# Side-chain replacements in a minibinder for a Bacillales MBL fold metallo-hydrolase

Target, the MBL fold metallo-hydrolase: MWGPKGTEKMMVHMNKAYKADLDARDDSGNGNVEGASIVANDIKEGIVYNKKGIEVIAFKVDHKSIKPAFGYRVNYKGHSVVISGDTRYNENLIKFAKGADVVIHEVAAAKPDIESESIANILDLHTTPEEAGKVFSQIQPKLAVYSHIVLLGGLTEEKADLLERTKKTYEGTVLVGEDLLSIEIGEKVQVQQPVNEANSGN

Starting binder: GFKLVIFMSAGGSMVERLRAAKEMLERIKATKDDSPEADIAIAIVMMVAQQGADEAAVTDDEEEKKEIEELLREIKKLLDEILKSQ

Folding the sequences together gives this model.
Amino acid sequence: MWGPKGTEKMMVHMNKAYKADLDARDDSGNGNVEGASIVANDIKEGIVYNKKGIEVIAFKVDHKSIKPAFGYRVNYKGHSVVISGDTRYNENLIKFAKGADVVIHEVAAAKPDIESESIANILDLHTTPEEAGKVFSQIQPKLAVYSHIVLLGGLTEEKADLLERTKKTYEGTVLVGEDLLSIEIGEKVQVQQPVNEANSGN
Amino acid sequence: GFKLVIFMSAGGSMVERLRAAKEMLERIKATKDDSPEADIAIAIVMMVAQQGADEAAVTDDEEEKKEIEELLREIKKLLDEILKSQ
């Protein structure tokens, strides 16, 4: 159950993101949003939810000109999930992810030998598969999952070789996330694919 | 243990991820789900919404930008409604 005190910091994060987007829409056509940066700079690291045994910690990550950007650690019943948000490789995420059971991380890739400055600039906002592997190697989660996958320059998932590139820097378990993927987190981490189940919660 | 449902796909567009987040909130609201799993799902929706707002702020695709902004408005409305019904 969401209580007023336990959810206010989460709602502040959400409302500031919405507000910055709405303000930028009024005048911004350039994709560079000074209003979003100003609003986001008021949000601080720390516990943003702590109710019903669930603790959510917001921590700053590095999304270059988009500031601040946050990742989140969710702790519940001695288990934990870290969600990177949109970020470049950054040490603060690794610090807050110490001991996490599951890391859900963004990843970006473009075709090899791409020479587009605009693609290079977009890539520089994100984490490459090799960089993500370095993150996972330092955390050693039971499971790493890619979500928010950015493929640039016409690159397809099949040609991106995300898992093969990650393996260059990390030997543990990495999955590419799918919609409605279910992860059971306990003594072991188990992945289940939802199958439009008729067995609804019995 | 606990179960976490991920509503994101490999290579899925931001619009598709936001639609999935919206559907998750609609389900939570319709069933009045107040479980810890629902609270965690709400936190994940907030993170996806933040990613959507960030993308809308920098994208040159005006059609995608407008669709993201509409979905963000709908998600905010659903979140507000869920919290009021507590």

All structures and binding effects described here were computed rather than measured, and remain predictions however plausible they seem.

## The binder's helices and first loop

Round 1 changed Ala49 to Val in the binder's second helix, and computed binding stayed about level. Alanine had rested against target Met14 and Tyr18, whereas valine found no lasting partner, suggesting that this small contact mattered little. The starting design remained the incumbent.

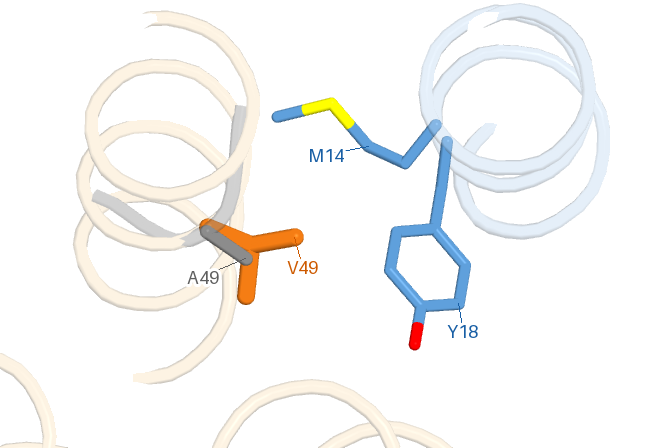
Binder Ala49 to Val beside target Met14 and Tyr18, with the old side chain gray, the new one orange and target residues blue. These views use one predicted model apiece and draw its polar contacts as dashes; the text counts only contacts that most of the models share.

In round 2, Glu69 to Leu in the third helix was predicted to be tolerated, without gain, and was not kept. Neither side chain consistently touched the target, so the added hydrophobic surface had no evident use.

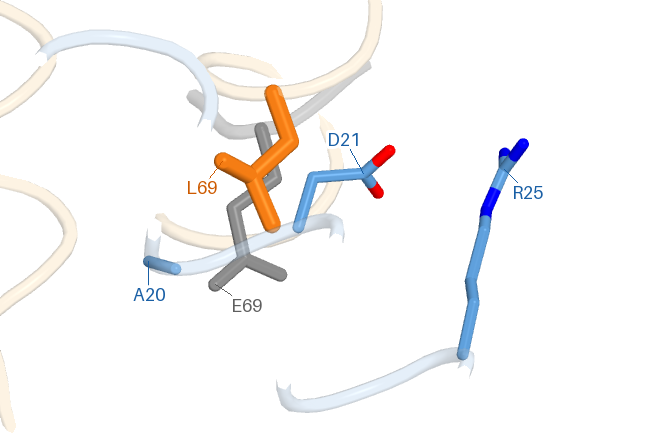
Binder Glu69 to Leu, with target Ala20, Asp21 and Arg25.

Round 3 tried Ala10 to Ser in the loop after the first strand; the predicted effect was neutral. Alanine had contacted target Ile149 and made a backbone hydrogen bond with Gly177, while serine only grazed Ile149 and Glu157. These losses apparently cost little, and the incumbent stood.

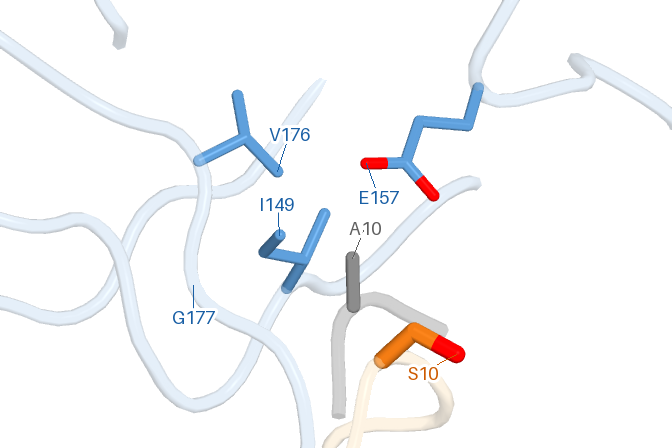
Binder Ala10 to Ser near target Ile149, Glu157 and Gly177.

## The target's sheet and the Asp86 region

Round 4 combined Lys3 to Arg, Asp39 to Glu and Leu83 to Arg, and the design was predicted to bind more tightly. In the first strand, Arg3 hydrogen-bonded to target Ser182, which lysine had merely touched. In the second helix, Asp39 had bonded to target Met1, Trp2, Tyr49 and Lys52; the longer glutamate instead lay against the strand residues Tyr49, Ile54 and Val56. Position 83, in the third helix, left target Thr7 and Met11 for Tyr49. The pose shifted, and binder Asp34 took over the salt bridge to target Lys52. This round could not divide the credit, and all three replacements were carried forward.

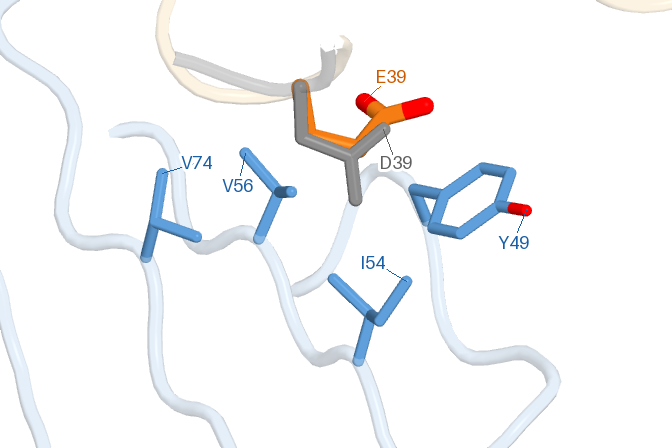
Binder Asp39 to Glu among target Tyr49, Ile54, Val56 and Val74, with the old binder laid onto the new pose.

With Gln51 to Tyr in round 5, computed binding went up. This second-helix glutamine had hydrogen-bonded to target Asp86 and His148, and tyrosine packed against both as the pose adjusted. A broad ring with a polar tip may cover such a polar patch better than a flexible amide does. Tyr51 joined the incumbent.

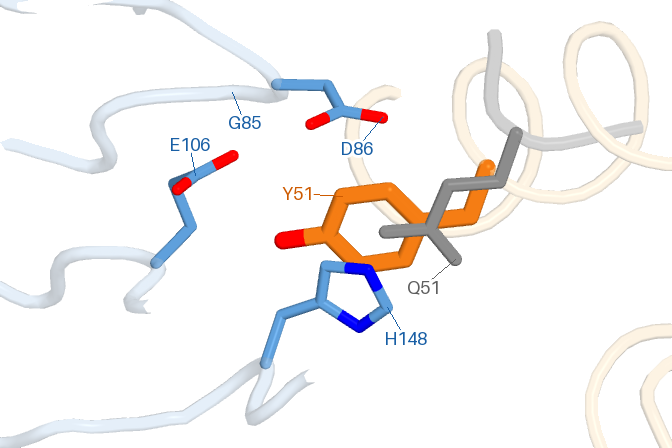
Binder Gln51 to Tyr beside target Asp86 and His148.

Round 6 brought Ile6 to Lys, Tyr51 to Thr and Asp54 to Ile, together predicted to be severely damaging. In the first strand, Ile6 had nestled against target Ile104 and Leu181; lysine kept the backbone pairing but turned toward Ser147 and Gly177. Thr51 lost the tyrosine's contacts, and position 54 exchanged a hydrogen bond with target His63 for contact with Pro68. The binder adopted a different pose and was discarded. Placing a charge at a hydrophobic site and removing the ring were both plausible causes.

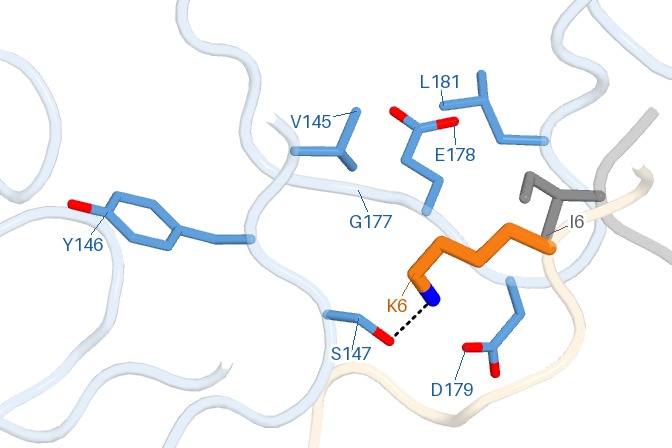
Binder Ile6 to Lys, with target Ser147, Gly177 and Leu181.

After Phe7 to Leu, Gln50 to Met and Arg83 to Gly in round 7, computed binding went down sharply. Position 7 lost only a marginal contact. Met50 faced target His13 and Met14 rather than Asp86, and Gly83 gave up target Tyr49. The pose moved, breaking binder Asp34's salt bridge. Glycine may also have loosened the third helix, but no single cause was isolated, and the incumbent held.

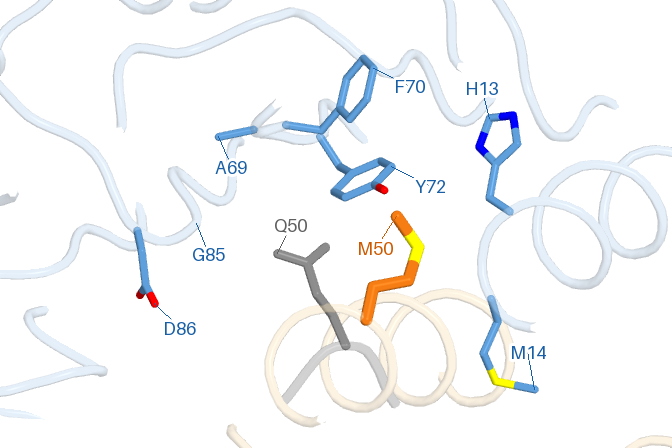
Binder Gln50 to Met, with target His13, Met14 and Asp86.

Round 8 made Arg3 to Phe, Arg17 to Ala and Thr59 to Arg, with a strongly negative predicted effect. Arg3 had hydrogen-bonded to target Ser182 and Gln192, which phenylalanine's side chain cannot do. Arg17, in the first helix, had only brushed target His148, and loop residue Thr59 had no regular partner. The variant could not be placed reliably on the target, so new contacts offered no explanation. It was dropped.

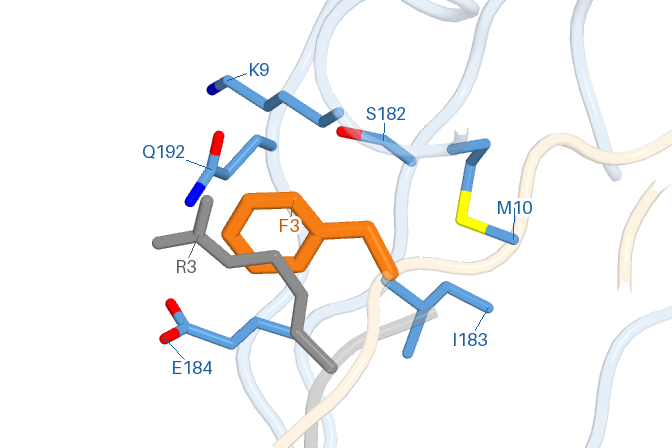
Binder Arg3 to Phe, with target Ser182, Glu184 and Gln192.

## Along the binder's second helix

Round 9 returned Glu39 to Asp, and this design was predicted to bind far more weakly. Aspartate regained a hydrogen bond to target Tyr49 and the salt bridge to Lys52, but lost Ile54 and Val56. The pose shifted, and binder Asp34 lost its own bridge to that lysine. Since the charge was unchanged, glutamate's extra methylene probably mattered by reaching the hydrophobic strand surface. This single replacement supported Glu39 as a contributor in round 4, and glutamate stayed.

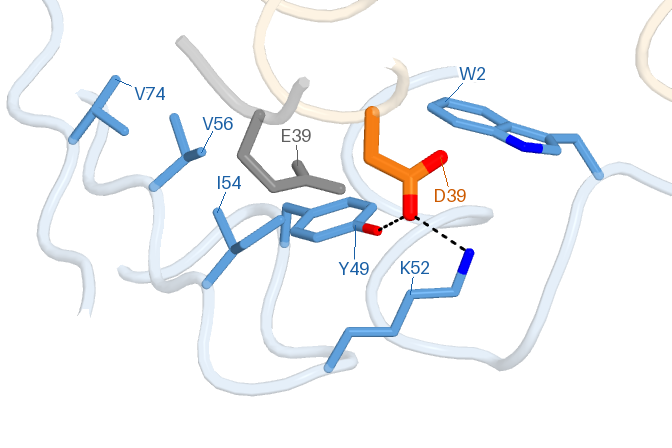
Binder Glu39 to Asp, with target Tyr49, Lys52, Ile54 and Val56.

For Asp54 to Phe in round 10, computed binding hardly moved. Aspartate had hydrogen-bonded to target His63 while sitting near the like-charged Asp86. Phenylalanine removed both the bond and the repulsion, and leaned on target Ala17, Ile66 and Leu125. Gains and losses may have cancelled; Asp54 was retained.

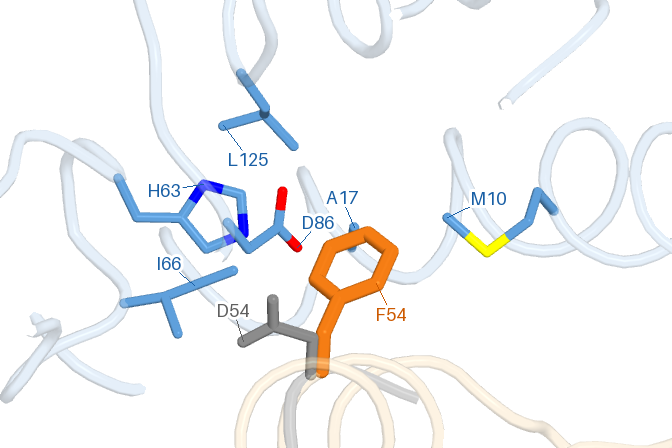
Binder Asp54 to Phe, with target Ala17, His63, Ile66, Asp86 and Leu125.

Round 11 changed Pro36 to Tyr near the start of the helix, which was predicted to be advantageous. Proline had touched target Ile54 and Tyr76. Tyrosine kept both, added Val74, Asn75 and His79, and hydrogen-bonded to the backbone of Val74 and His79. Its ring probably filled space that proline left open, with the hydroxyl anchoring it. This design became the incumbent.

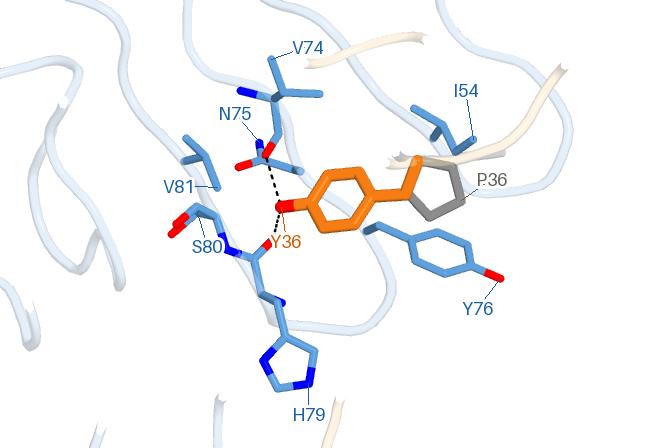
Binder Pro36 to Tyr among target Ile54, Val74, Asn75, Tyr76 and His79.

## The paired strands and neighbouring contacts

In round 12, Met8 to Glu, Ile40 to Val and Met47 to Ile sent computed binding steeply down. Loop residue Met8 had contacted target Ile104, Ser147 and the stretch from Glu178 to Leu181, pairing with the Asp179 backbone. Glutamate kept only glancing contacts, perhaps because its charge suited neither the hydrophobic residues nor the acidic ones. In the shifted pose, Val40 traded target Val74 and Val81 for Ile54, while Ile47 kept Ile83 but swapped Gly85 for Val56 and Tyr72. Any of the three could have contributed, and none was kept.

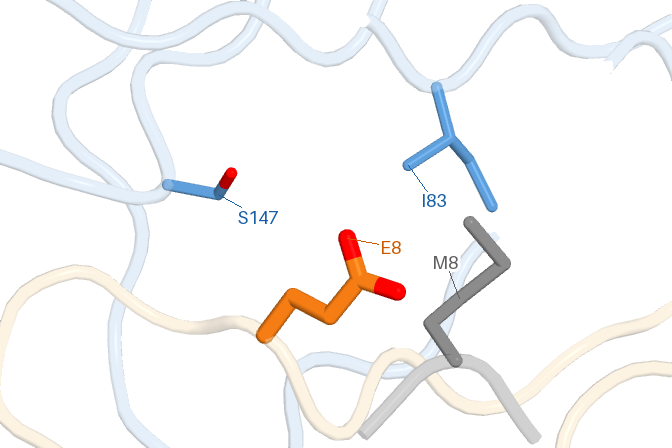
Binder Met8 to Glu near target Ile83 and Ser147, with the old binder laid onto the new pose.

Round 13 combined Ala10 to Ser, Gly11 to Ser and Tyr51 to Phe; the predicted effect was markedly negative. Both loop positions lost backbone hydrogen bonds to target Asp179, and Phe51 left Asp86 and His148 for Tyr72 as the pose moved. Ser10 had been tolerated in round 3, though in a different pose. Suspicion therefore leaned toward losing glycine's flexibility or tyrosine's hydroxyl, and the incumbent remained.

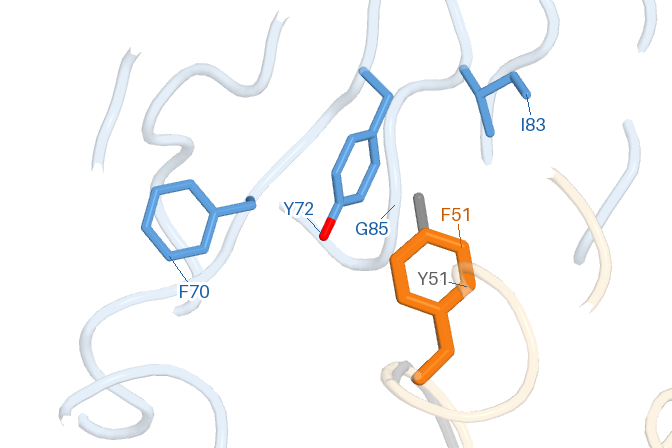
Binder Tyr51 to Phe, with target Phe70, Tyr72, Ile83 and Gly85 and the old binder laid onto the new pose.

Round 14 changed Val5 to Pro in the first strand, giving a design predicted to bind more weakly. Both side chains only skimmed target Leu181 and Ser182, but binder Ala10 lost target Glu178 and binder Gly11 lost its bond to Asp179. Proline lacks an amide hydrogen and restricts the backbone, so it may have distorted the strand and following loop. Valine stayed.

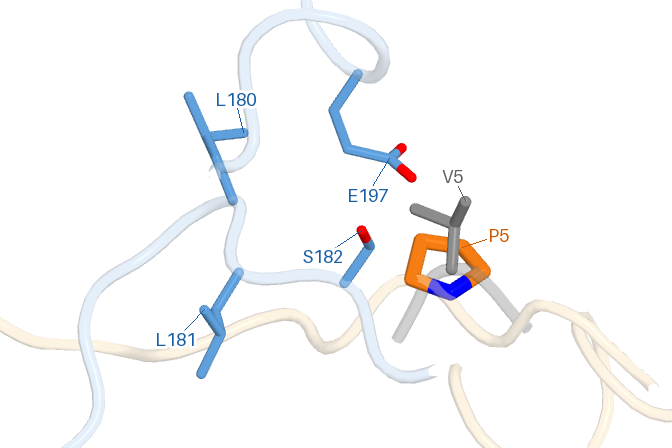
Binder Val5 to Pro beside target Leu180, Leu181 and Ser182.

Phe2 to Pro, Phe7 to Ile and Met46 to Arg, in round 15, were predicted to be very damaging. Phe2 had lain against target Tyr76 and His79 and paired with the Ile185 backbone; proline instead touched Lys77 and bonded to His79. The binder strand lost its pairing with target Leu181 and Ile183 and joined the target's N-terminal segment, where Ile7 bonded to Val12 and Met14. Arg46 gained a salt bridge to target Asp42 but lost methionine's contacts with Val39, Ala40 and Tyr72. The new bonds apparently could not compensate, and the set was rejected.

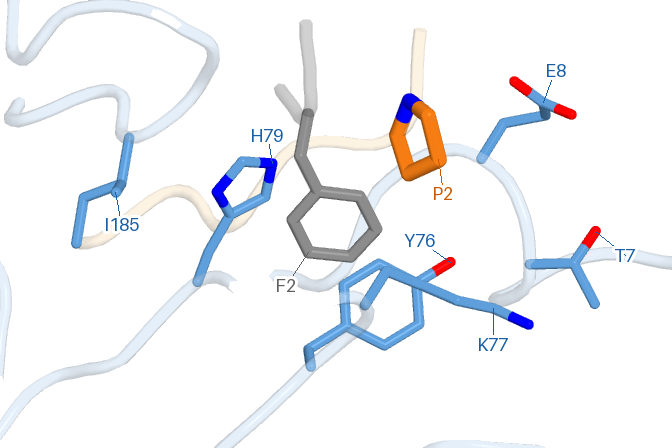
Binder Phe2 to Pro, with target Tyr76, Lys77, His79 and Ile185.

Round 16 tested Leu4 to Ile, and computed binding went down. Isoleucine preserved the backbone pairing and side-chain contact with target Ile183, and even added Ile185. Further along, binder Met8 lost target Ile104 and Ala10 lost Glu178, although Ile6 gained contacts. These mixed changes did not clearly explain the decline. Leucine was retained.

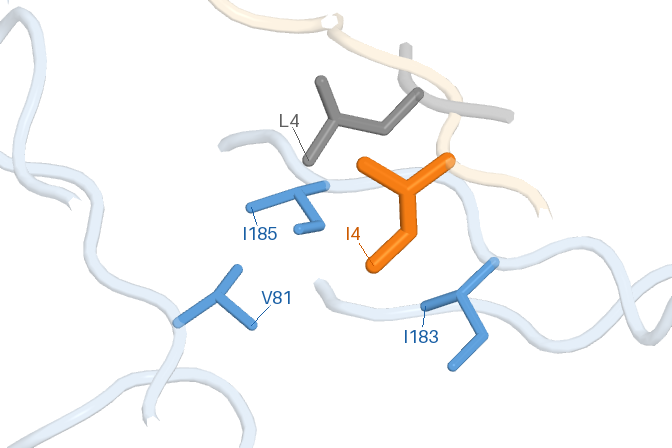
Binder Leu4 to Ile beside target Val81, Ile183 and Ile185.

With Leu4 to Met, Val5 to Leu and Ala49 to Lys, the round 17 design was predicted to bind much more weakly. Met4 kept the backbone pairing with target Ile183, but its side chain moved to Val81. Leu5 remained peripheral, and Lys49 lost alanine's contact with target Val39. The binder took a different pose, for which no one replacement could be blamed, and the incumbent stood.

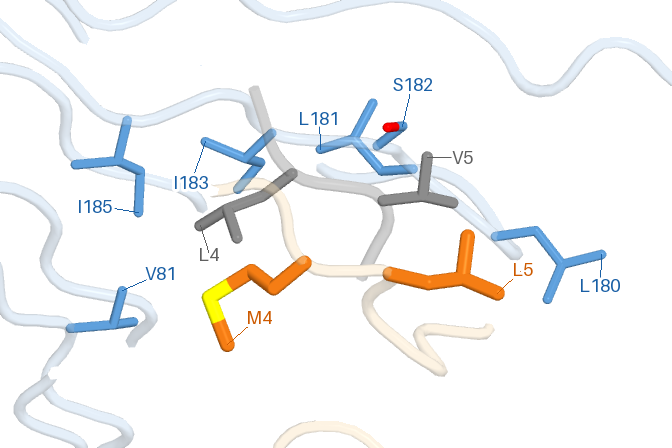
Binder Leu4 to Met and Val5 to Leu, with target Val81 and Leu180 to Ile183.

## The complete interface

The best design overall came from round 11 and carried Arg3, Tyr36, Glu39, Tyr51 and Arg83. It was predicted to bind far more tightly than the starting design, with a confidently modelled interface.

Its sequence: GFRLVIFMSAGGSMVERLRAAKEMLERIKATKDDSYEAEIAIAIVMMVAQYGADEAAVTDDEEEKKEIEELLREIKKLLDEIRKSQ

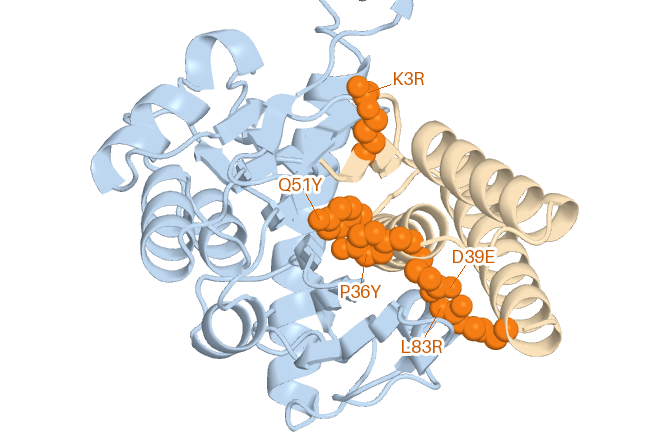
The final complex, with the target pale blue, the binder pale orange and side chains differing from the start as orange spheres.

The predictions favored a binder strand paired with target Leu181, Ile183 and Ile185, followed by a loop bonded to Asp179. Hydrophobic side chains occupied binder positions 2, 4, 6 and 8, with leucine preferred to isoleucine at 4. Binder Ile40, Ile44, Met46 and Met47 covered the target surface around Tyr72, Val74, Val81 and Ile83.

Single replacements gave the clearest predicted preferences: tyrosine at binder position 36 to reach the target backbone at Val74 and His79, glutamate rather than aspartate at 39 against target Tyr49 and Ile54, and tyrosine at 51 over target Asp86 and His148. Binder position 54 accepted either an acid or an aromatic ring.

The predictions argued against proline in the pairing strand. More tentatively, because these replacements came in groups, they disfavored charges at binder positions 6, 8 and 46, and a smaller or hydroxyl-free side chain at 51.